Interviewer: The binder covers a surface of strands and loops, dotted with aromatic and acidic side chains, on a DUF4377 domain-containing protein from Bacteroidota.

The target sequence is: MKSINKRFYFAFVCALLFVVTSCESEDTDILFSDLEVFVSGTLSGNPRSDLKVAIYETEEDAINEVNALTFPQFTDSAGYAFFQDLEPGFRYWVRVDTTLIHNINETEQLDEGFNEISMTIL

The starting antibody Fv is: VH: QVHLEESGGGLVKPGGSLRLSCVASGFKFNRYEMSWIRQAPGKGLEWLSYIFGNGRRTSNADSMKGRFTISRDNARSSLYLQVHSLRVEDTAVYYCARYYKRFRRHVLSFDHWGQGTLVTVSS VL: QSALTQPPSASGTPGQRVTISCSGSSSNIGFFNVHWYQQLPGTAPKLLIYSNNKRHSGVPDRFSGSRSGTSASLAISGLRSEDEADYYCAAPSNSRDHYVFGTGTKVTVL

Predicted starting complex, target first:
């Protein structure tokens, strides 16, 4: 058996792998996590609007307010802030600030697609 | 490969309106947050607005509120800036830019810019 | 509105080191990473340094950046004539404007 046959089979296998890879490359959007953060008053239970919300990889970064993963978001009139395109399979630290105080919570391990967390602040 | 191309600039009278467009190619447009940034002649860069990859949330600089509206059409890989009530001070080159992502992480910087489209507001 | 403060100009001869300062506040550089953009004459800006000190793809290692407190610095070592451009620092902000650019520094190669 000649080495030509092995080279021919290798080239054929590589071409098949390129075709399969090309066909499978269209499956991309399921690999990201979105996160919805709801913020309410600890005592009132009412939604809190216009509060700064930021997300971090570590508790230390959240405490020190450094290395935010995304552009900070502000809660809307219904008390929601939104983050998109996070890496699934990780837990994140969410910090909410008012003028005087803050709160920091860890999320569950995020799934692909939609995730949510509820937080309170005094 | 990543390419952004603005259009829709031109000469307009004060009080007029324009719709600026930015056509994107070479990347998954719906996954990238986008901004408009402008530069008046001889002046520095000024951030104007921001939009989510999915288009569901936007933010504008306070000086632009009520006059500028950012939007996107992900099916056409296009970003828009609707500008109203134009003033002479709005004369500038307008750039679209995308936010940088590295290893699925937001870097909060602009890794690609279009060439810009000139808006001239003059009577 | 508020901008990061940069010197309006800086200059050097070929081979020299030039530094550009960038001064901000606790609401921007004190909180967030700093980025640097180069704008060659007649062109759009391009990303030069991201996340304080990381060079964007294709940027020569003679460009370096640093951040300390509410200030940042860009250094160009081994200055070359093609480095003649405007340089802008930038950072996200907790303020209403969300993202702020520096006032810009024109670098001239003598």
């Amino acid at each position: 058996m000649k080495s030509i046959n092995k080279r021919f089979y290798f080239a054929f296998v590589c071409a098949l792998l390129f075709v399969v890879t090309s066909c499978e490359s269209e499956d991309t959007d399921i690999l990201f996590s979105d996160l919805e953060v709801f913020v309410s008053g600890t005592l009132s239970g009412n939604p809190r609007s216009d509060l700064k919300v930021a997300i971090y990889e570590t508790e230390e970064d959240a405490i020190n307010e450094v290395n935010a993963l995304t552009f900070p978001q502000f809660t809307d009139s219904a008390g929601y802030a939104f983050f998109q395109d996070l890496e699934p399979g990780f837990r994140y630290w969410v910090r909410v600030d008012t003028t005087l105080i803050h709160n920091i919570n860890e999320t569950e391990q995020l799934d692909e697609g939609f995730n949510e967390i509820s937080m309170t602040i005094l | 490969q990543v390419h952004l191309e603005e259009s829709g600039g031109g000469l307009v009278k004060p009080g007029g309106s324009l719709r600026l467009s930015c056509v994107a190619s070479g990347f998954k447009f719906n996954r990238y947050e986008m901004s408009w940034i402008r530069q008046a002649p001889g002046k520095g860069l000024e951030w104007l607005s921001y939009i989510f990859g999915n288009g569901r949330r936007t933010s504008n600089a306070d000086s632009m509120k009520g006059r500028f509206t950012i939007s996107r059409d992900n099916a056409r890989s296009s970003l828009y800036l609707q500008v109203h009530s134009l003033r002479v001070e709005d004369t500038a080159v307008y750039y679209c830019a995308r936010y940088y992502k590295r290893f699925r992480r937001h870097v909060l910087s602009f890794d690609h810019w279009g060439q810009g489209t000139l808006v001239t507001v003059s009577s | 509105q508020s901008a990061l403060t940069q010197p309006p100009s800086a200059s050097g001869t070929p081979g020299q080191r030039v530094t550009i300062s960038c001064s901000g506040s606790s609401s921007n550089i004190g909180f967030f990473n700093v980025h640097w953009y180069q704008q060659l004459p007649g062109t759009a800006p391009k990303l030069l340094i991201y996340s304080n000190n990381k060079r964007h793809s294709g940027v020569p290692d003679r460009f370096s950046g640093s951040r300390s407190g509410t200030s940042a610095s860009l250094a160009i070592s081994g200055l070359r004539s093609e480095d003649e451009a405007d340089y802008y620092c930038a950072a996200p902000s907790n303020s209403r404007d969300h993202y702020v650019f520096g006032t810009g520094t024109k670098v001239t190669v003598l």

Designer: All structures and mutation effects here are computational predictions, not measurements. Numbering is sequential along each chain; binder residues carry VH or VL, and the others belong to the target.

Interviewer: The first trial combines VH p.Arg31His, VH p.Lys101Arg and VL p.Phe31Ser. What happens?

Designer: It comes out far ahead in the prediction and becomes the incumbent, the design to build on. VH His31 rests against target Ile30 instead of Phe32, while VH Arg101 keeps the salt bridge to Asp85 and picks up Phe32. VL Ser31 trades packing against Glu65 for hydrogen bonds to the backbone of Glu65 and Asn67. A small side chain may let those loops approach, but no mutation earns individual credit.

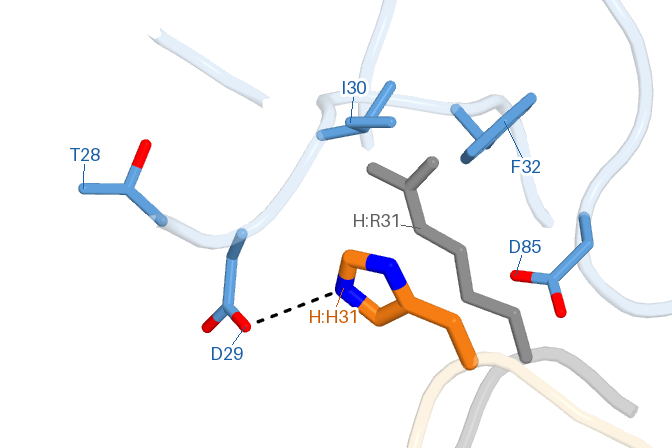
VH p.Arg31His near target Ile30, Phe32 and Asp85, with the old side chain gray, the new orange and target residues blue. Throughout, dashed lines are the polar contacts of just the one model drawn; a bond that most other predictions lack is treated as absent in the text.

Interviewer: What about VL p.Asp97Pro?

Designer: The predicted effect is strongly negative. Neither residue steadily touches the target, but VL Arg96 loses Phe74, and VL His98 shifts from Phe71 to Phe74. Proline's rigid backbone may distort the loop.

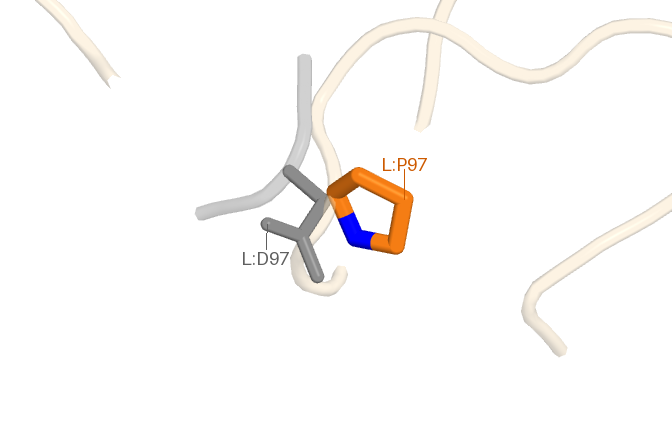
VL p.Asp97Pro, with no target residue close enough to show.

Interviewer: And VL p.Asn33Tyr?

Designer: It comes out behind in the prediction. Tyrosine reaches target Asn67 where asparagine has no stable contact, which leaves the setback unexplained.

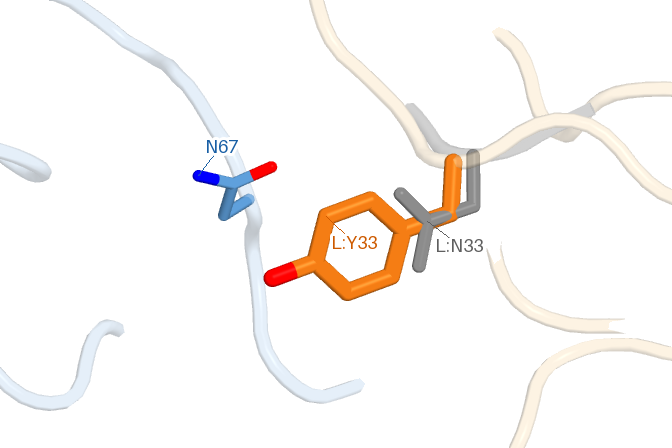
VL p.Asn33Tyr beside target Asn67.

Interviewer: How do VH p.Arg101Asn and p.His106Arg fare with VL p.Phe32Trp and p.Pro92Trp?

Designer: Far behind in the prediction, with no reliable placement of the binder. In the incumbent, both VH residues bond to Asp85, VL Phe32 meets Ala68, and VL Pro92 meets Phe71. Losing the salt bridge or crowding in tryptophans could each hurt.

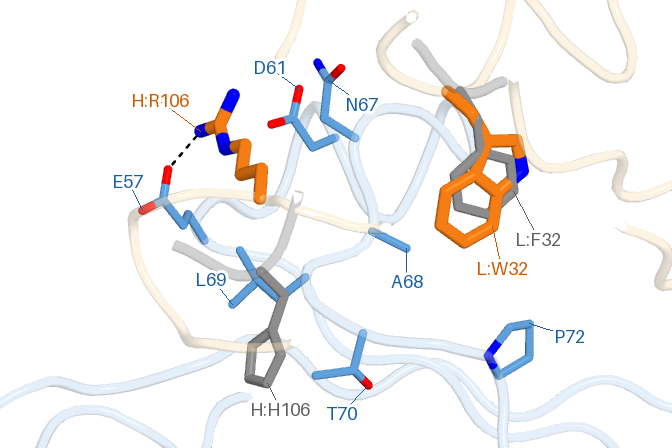
VH p.His106Arg and VL p.Phe32Trp near target Ala68, Thr70 and Pro72.

Interviewer: What about VH p.Phe52Gln?

Designer: The predicted effect is positive, making this the incumbent. Phenylalanine lies against Gln73, Phe82 and Gln84; glutamine instead hydrogen-bonds to the Phe82 backbone, suggesting this strand prefers a polar partner. Nearby, VH Asn30, VH His31 and VH Arg57 gain hydrogen bonds to Gln84, Asp85 and Tyr80 respectively, though VH Arg57 leaves Phe82.

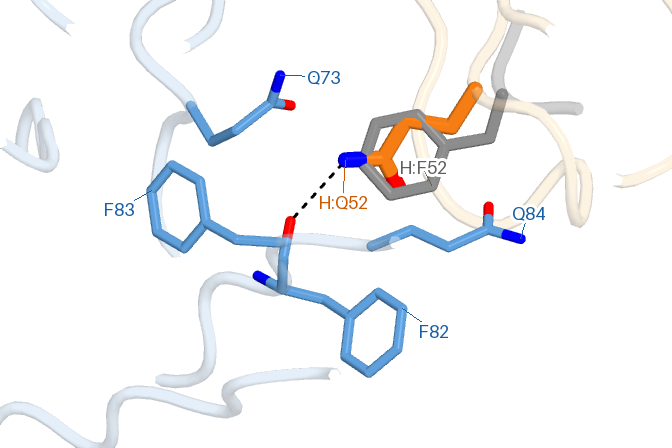
VH p.Phe52Gln among target Gln73, Phe82 and Gln84.

Interviewer: And VH p.Tyr100Gly and p.Phe103Leu with VL p.Phe32Tyr?

Designer: The prediction is about level, so the incumbent stays. Neither VH position holds the target before or after. VL Tyr32 keeps Ala68 and adds a hydrogen bond to the Thr70 backbone, without a net gain for the combination.

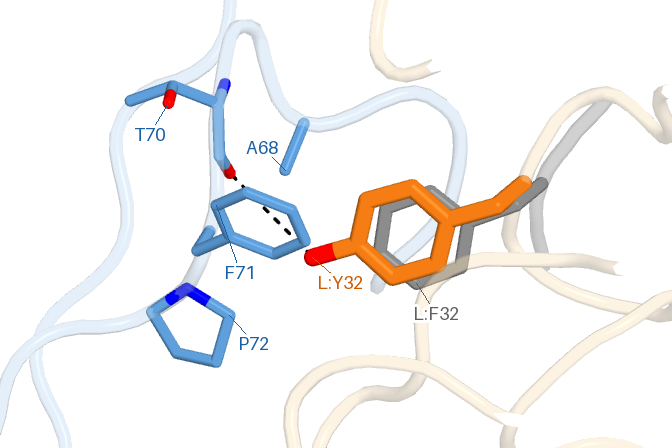
VL p.Phe32Tyr near target Ala68 and Thr70.

Interviewer: What follows from VH p.Lys28Arg and p.Asn54His with VL p.Asn94Glu and p.Arg96Asn?

Designer: A large negative predicted effect, and the binder's position becomes uncertain. Beforehand, VH Lys28 only grazes the target, but VH Asn54 bonds to Gln84, VL Asn94 to Lys52 and Glu65, and VL Arg96 pairs with Asp50 while leaning on Phe74. Removing that charge pair or placing an acid beside Glu65 may contribute.

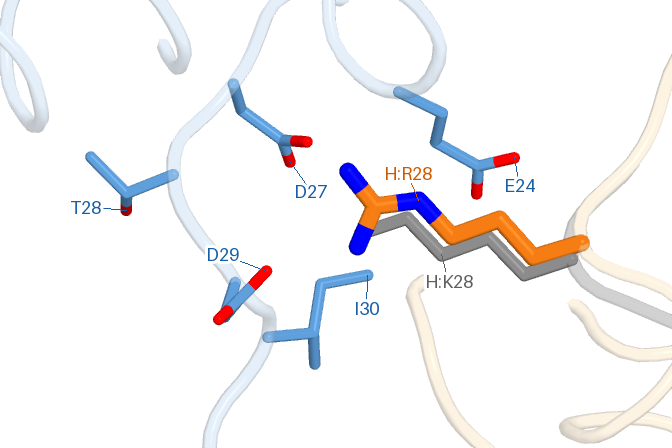
VH p.Lys28Arg, overlaid on the earlier design's pose, near target Asp27, Thr28 and Asp29.

Interviewer: How does VL p.Asn33Tyr do on the current incumbent?

Designer: It comes out far behind in the prediction. Tyrosine again adds contact with Asn67, while VH Arg104 loses target Phe32 and VH Lys28 gains a bond to the Thr28 backbone. The larger ring may shift how the whole binder sits.

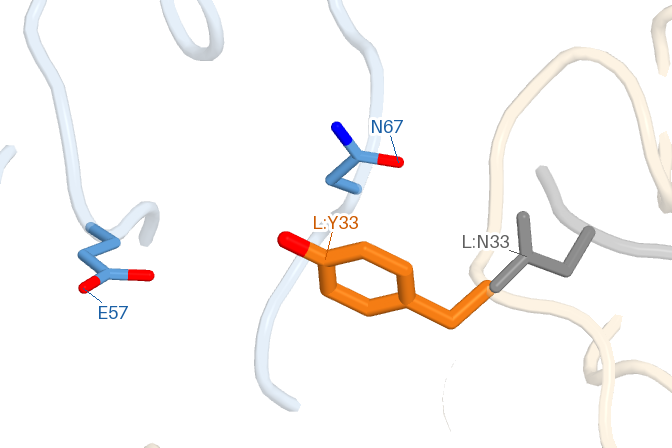
VL p.Asn33Tyr with target Glu57 and Asn67.

Interviewer: What about VH p.Arg56Leu, p.Arg57Gly and p.Leu108Phe?

Designer: The predicted effect is strongly negative. Replacing the arginines removes salt bridges to Glu36 and Asp76, though VH Leu56 retains Phe82. VH Phe108 adds Leu69 to its neighbours Thr70 and Phe71, while VH His106 loses Thr70, Gln84 and Asp85, perhaps through crowding. New hydrogen bonds elsewhere, to Gln73 and Pro72, do not compensate, and no single cause is isolated.

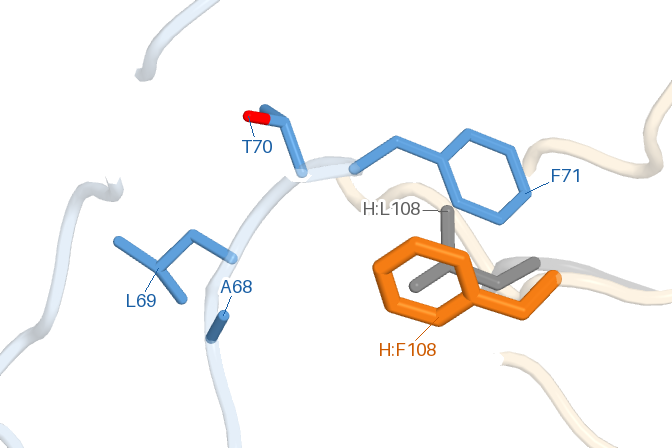
VH p.Leu108Phe against target Leu69, Thr70 and Phe71.

Interviewer: And VH p.Tyr99Ile with VL p.Arg96Gly and p.His98Asp?

Designer: That trial falls far behind in the prediction and yields no dependable complex. It replaces VH Tyr99 and VL His98, both against Phe71, and removes the arginine serving Asp50 and Phe74. Aspartate is plausibly a poor neighbour for the nonpolar Phe71.

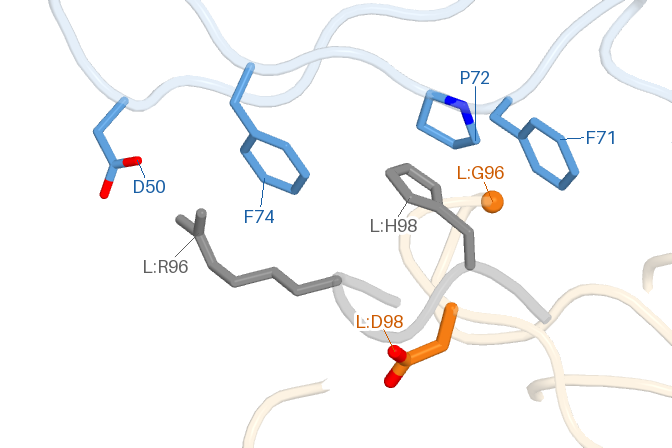
VL p.Arg96Gly and p.His98Asp, overlaid on the earlier design's pose, near target Asp50, Phe71 and Phe74.

Interviewer: What does VH p.Phe103Leu do alone?

Designer: Its predicted effect is neutral, and it is not kept. Neither hydrophobic side chain makes lasting contact with the target.

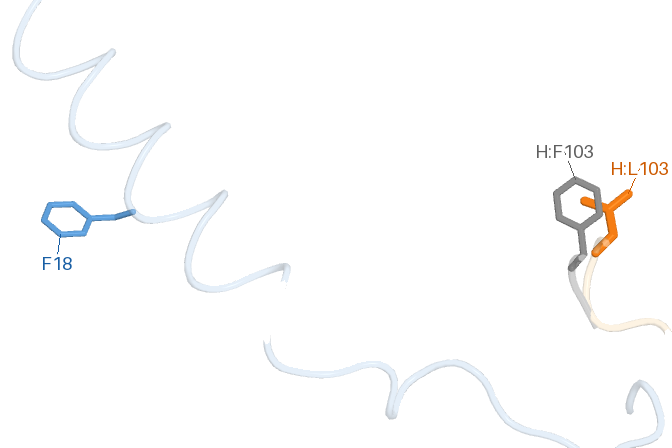
VH p.Phe103Leu with target Phe18.

Interviewer: And VH p.Arg102Pro?

Designer: The predicted effect is negative. Neither residue engages the target steadily, and VH Arg104 even gains a bond to the Leu31 backbone, so contacts offer no explanation. Proline may restrict the loop.

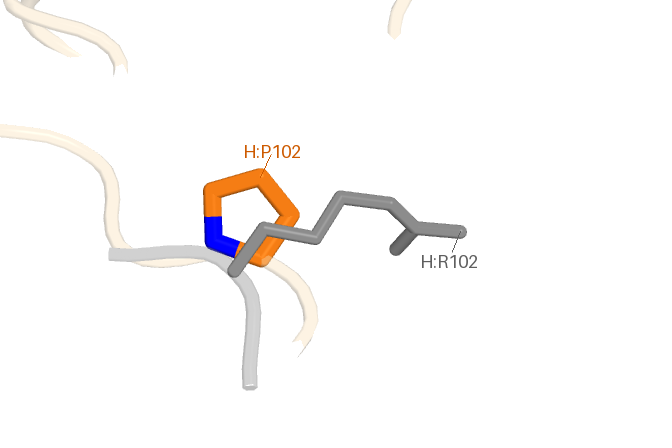
VH p.Arg102Pro, with no target residue near enough to draw.

Interviewer: How about VH p.His31Asn and p.Tyr99Ser with VL p.Pro92Ile?

Designer: They come out far behind in the prediction, with no trustworthy arrangement of the partners. In the incumbent, VH His31 touches target Phe32 and bonds to Asp85, while VH Tyr99 and VL Pro92 flank Phe71. Reshaping that ring's surroundings may be costly.

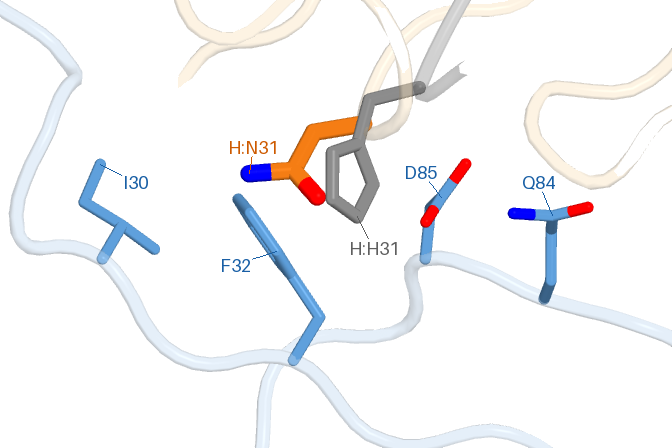
VH p.His31Asn near target Phe32, Gln84 and Asp85.

Interviewer: What about VH p.Arg57Ser and p.Phe103Arg with VL p.Ser31Ala and p.His98Arg?

Designer: This set comes out ahead in the prediction and becomes the incumbent. VH Ser57 exchanges the Asp76 salt bridge and Tyr80 bond for a hydrogen bond to Gln73. VH Arg103 now brushes target Ile30 and Phe32. VL Ala31 loses the Glu65 bond but keeps Val66 and Asn67. VL Arg98 stays against Phe71 and adds a bond to the Pro72 backbone, as suits a long side chain with a polar tip. Their contributions cannot be separated.

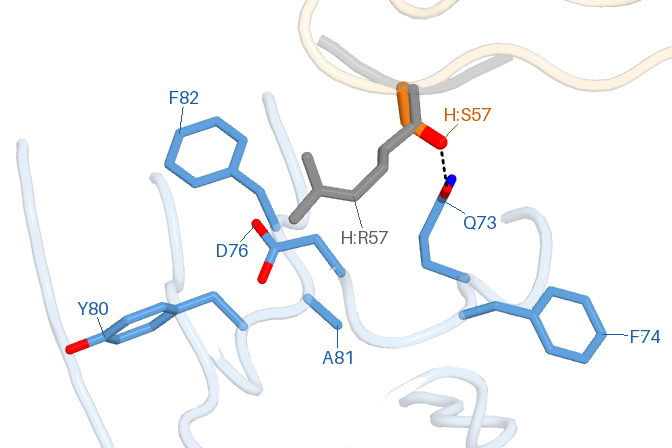
VH p.Arg57Ser near target Gln73, Asp76 and Tyr80.

Interviewer: And VH p.His31Lys, p.Asn54Asp and p.Arg103Gly with VL p.Arg98His?

Designer: Together they have a negative predicted effect. VH Lys31 turns the Asp85 hydrogen bond into a salt bridge, VH Asp54 and VL His98 preserve existing contacts, and VH Gly103 remains peripheral. However, VH Asn30 and VH Glu33 lose bonds to Gln84 and Thr70, so the cost may be indirect.

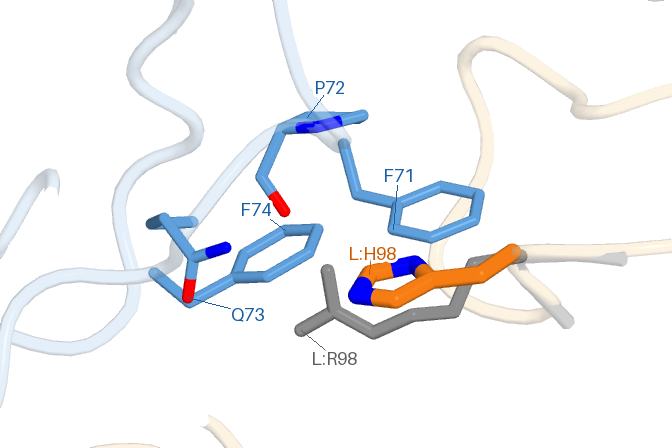
VL p.Arg98His beside target Phe71 and Pro72.

Interviewer: What about VH p.Leu108Asp?

Designer: It lands far behind in the prediction. Leucine nestles against Thr70 and Phe71, whereas aspartate scarcely reaches Phe71, and VH Glu33 loses its Thr70 bond. A short, charged side chain apparently cannot replace that nonpolar packing.

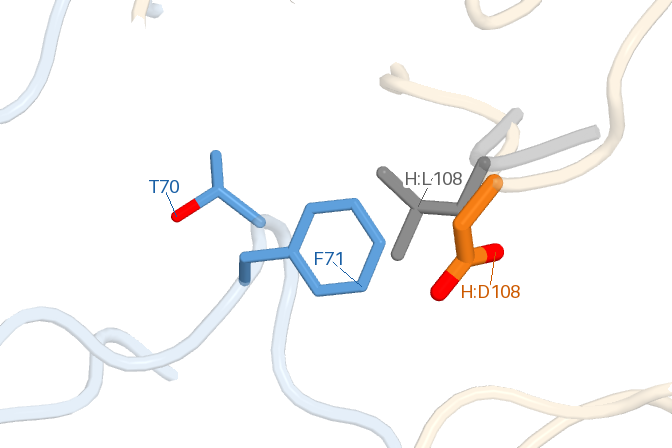
VH p.Leu108Asp beside target Thr70 and Phe71.

Interviewer: Which design is best overall?

Designer: The one carrying VH p.Arg31His, p.Phe52Gln, p.Arg57Ser, p.Lys101Arg and p.Phe103Arg, with VL p.Phe31Ala and p.His98Arg. It comes out far ahead of the start, with a confidently predicted interface.

Its sequence is: VH: QVHLEESGGGLVKPGGSLRLSCVASGFKFNHYEMSWIRQAPGKGLEWLSYIQGNGRSTSNADSMKGRFTISRDNARSSLYLQVHSLRVEDTAVYYCARYYRRRRRHVLSFDHWGQGTLVTVSS VL: QSALTQPPSASGTPGQRVTISCSGSSSNIGAFNVHWYQQLPGTAPKLLIYSNNKRHSGVPDRFSGSRSGTSASLAISGLRSEDEADYYCAAPSNSRDRYVFGTGTKVTVL

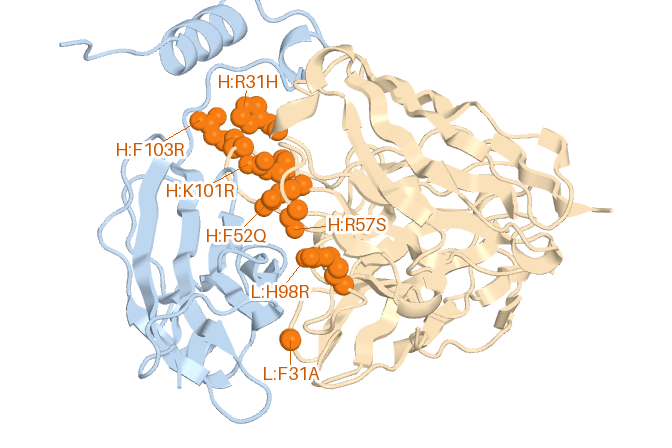
The final complex, with the target pale blue, the binder pale orange and side chains differing from the start as orange spheres.

Interviewer: What does this target want from a binder?

Designer: The predictions favor enclosing target Phe71 with VH Tyr50, Tyr99 and Leu108, and VL Pro92, Arg98 and Tyr99. They favor hydrogen-bonding partners along Phe82 to Asp85, notably VH Gln52, alongside VH His31, Asn54 and His106. Arginines meet the target's acids: VH Arg101 with Asp85, VH Arg56 with Glu36, and VL Arg96 with Asp50, while the Asp76 bridge appears dispensable. A small residue seems to suit VL position 31, though that evidence comes from combined mutations.

The predictions argue against aspartate at VH 108, tyrosine at VL 33, and proline at VL 97 or VH 102, even though those two loop positions make no steady target contact.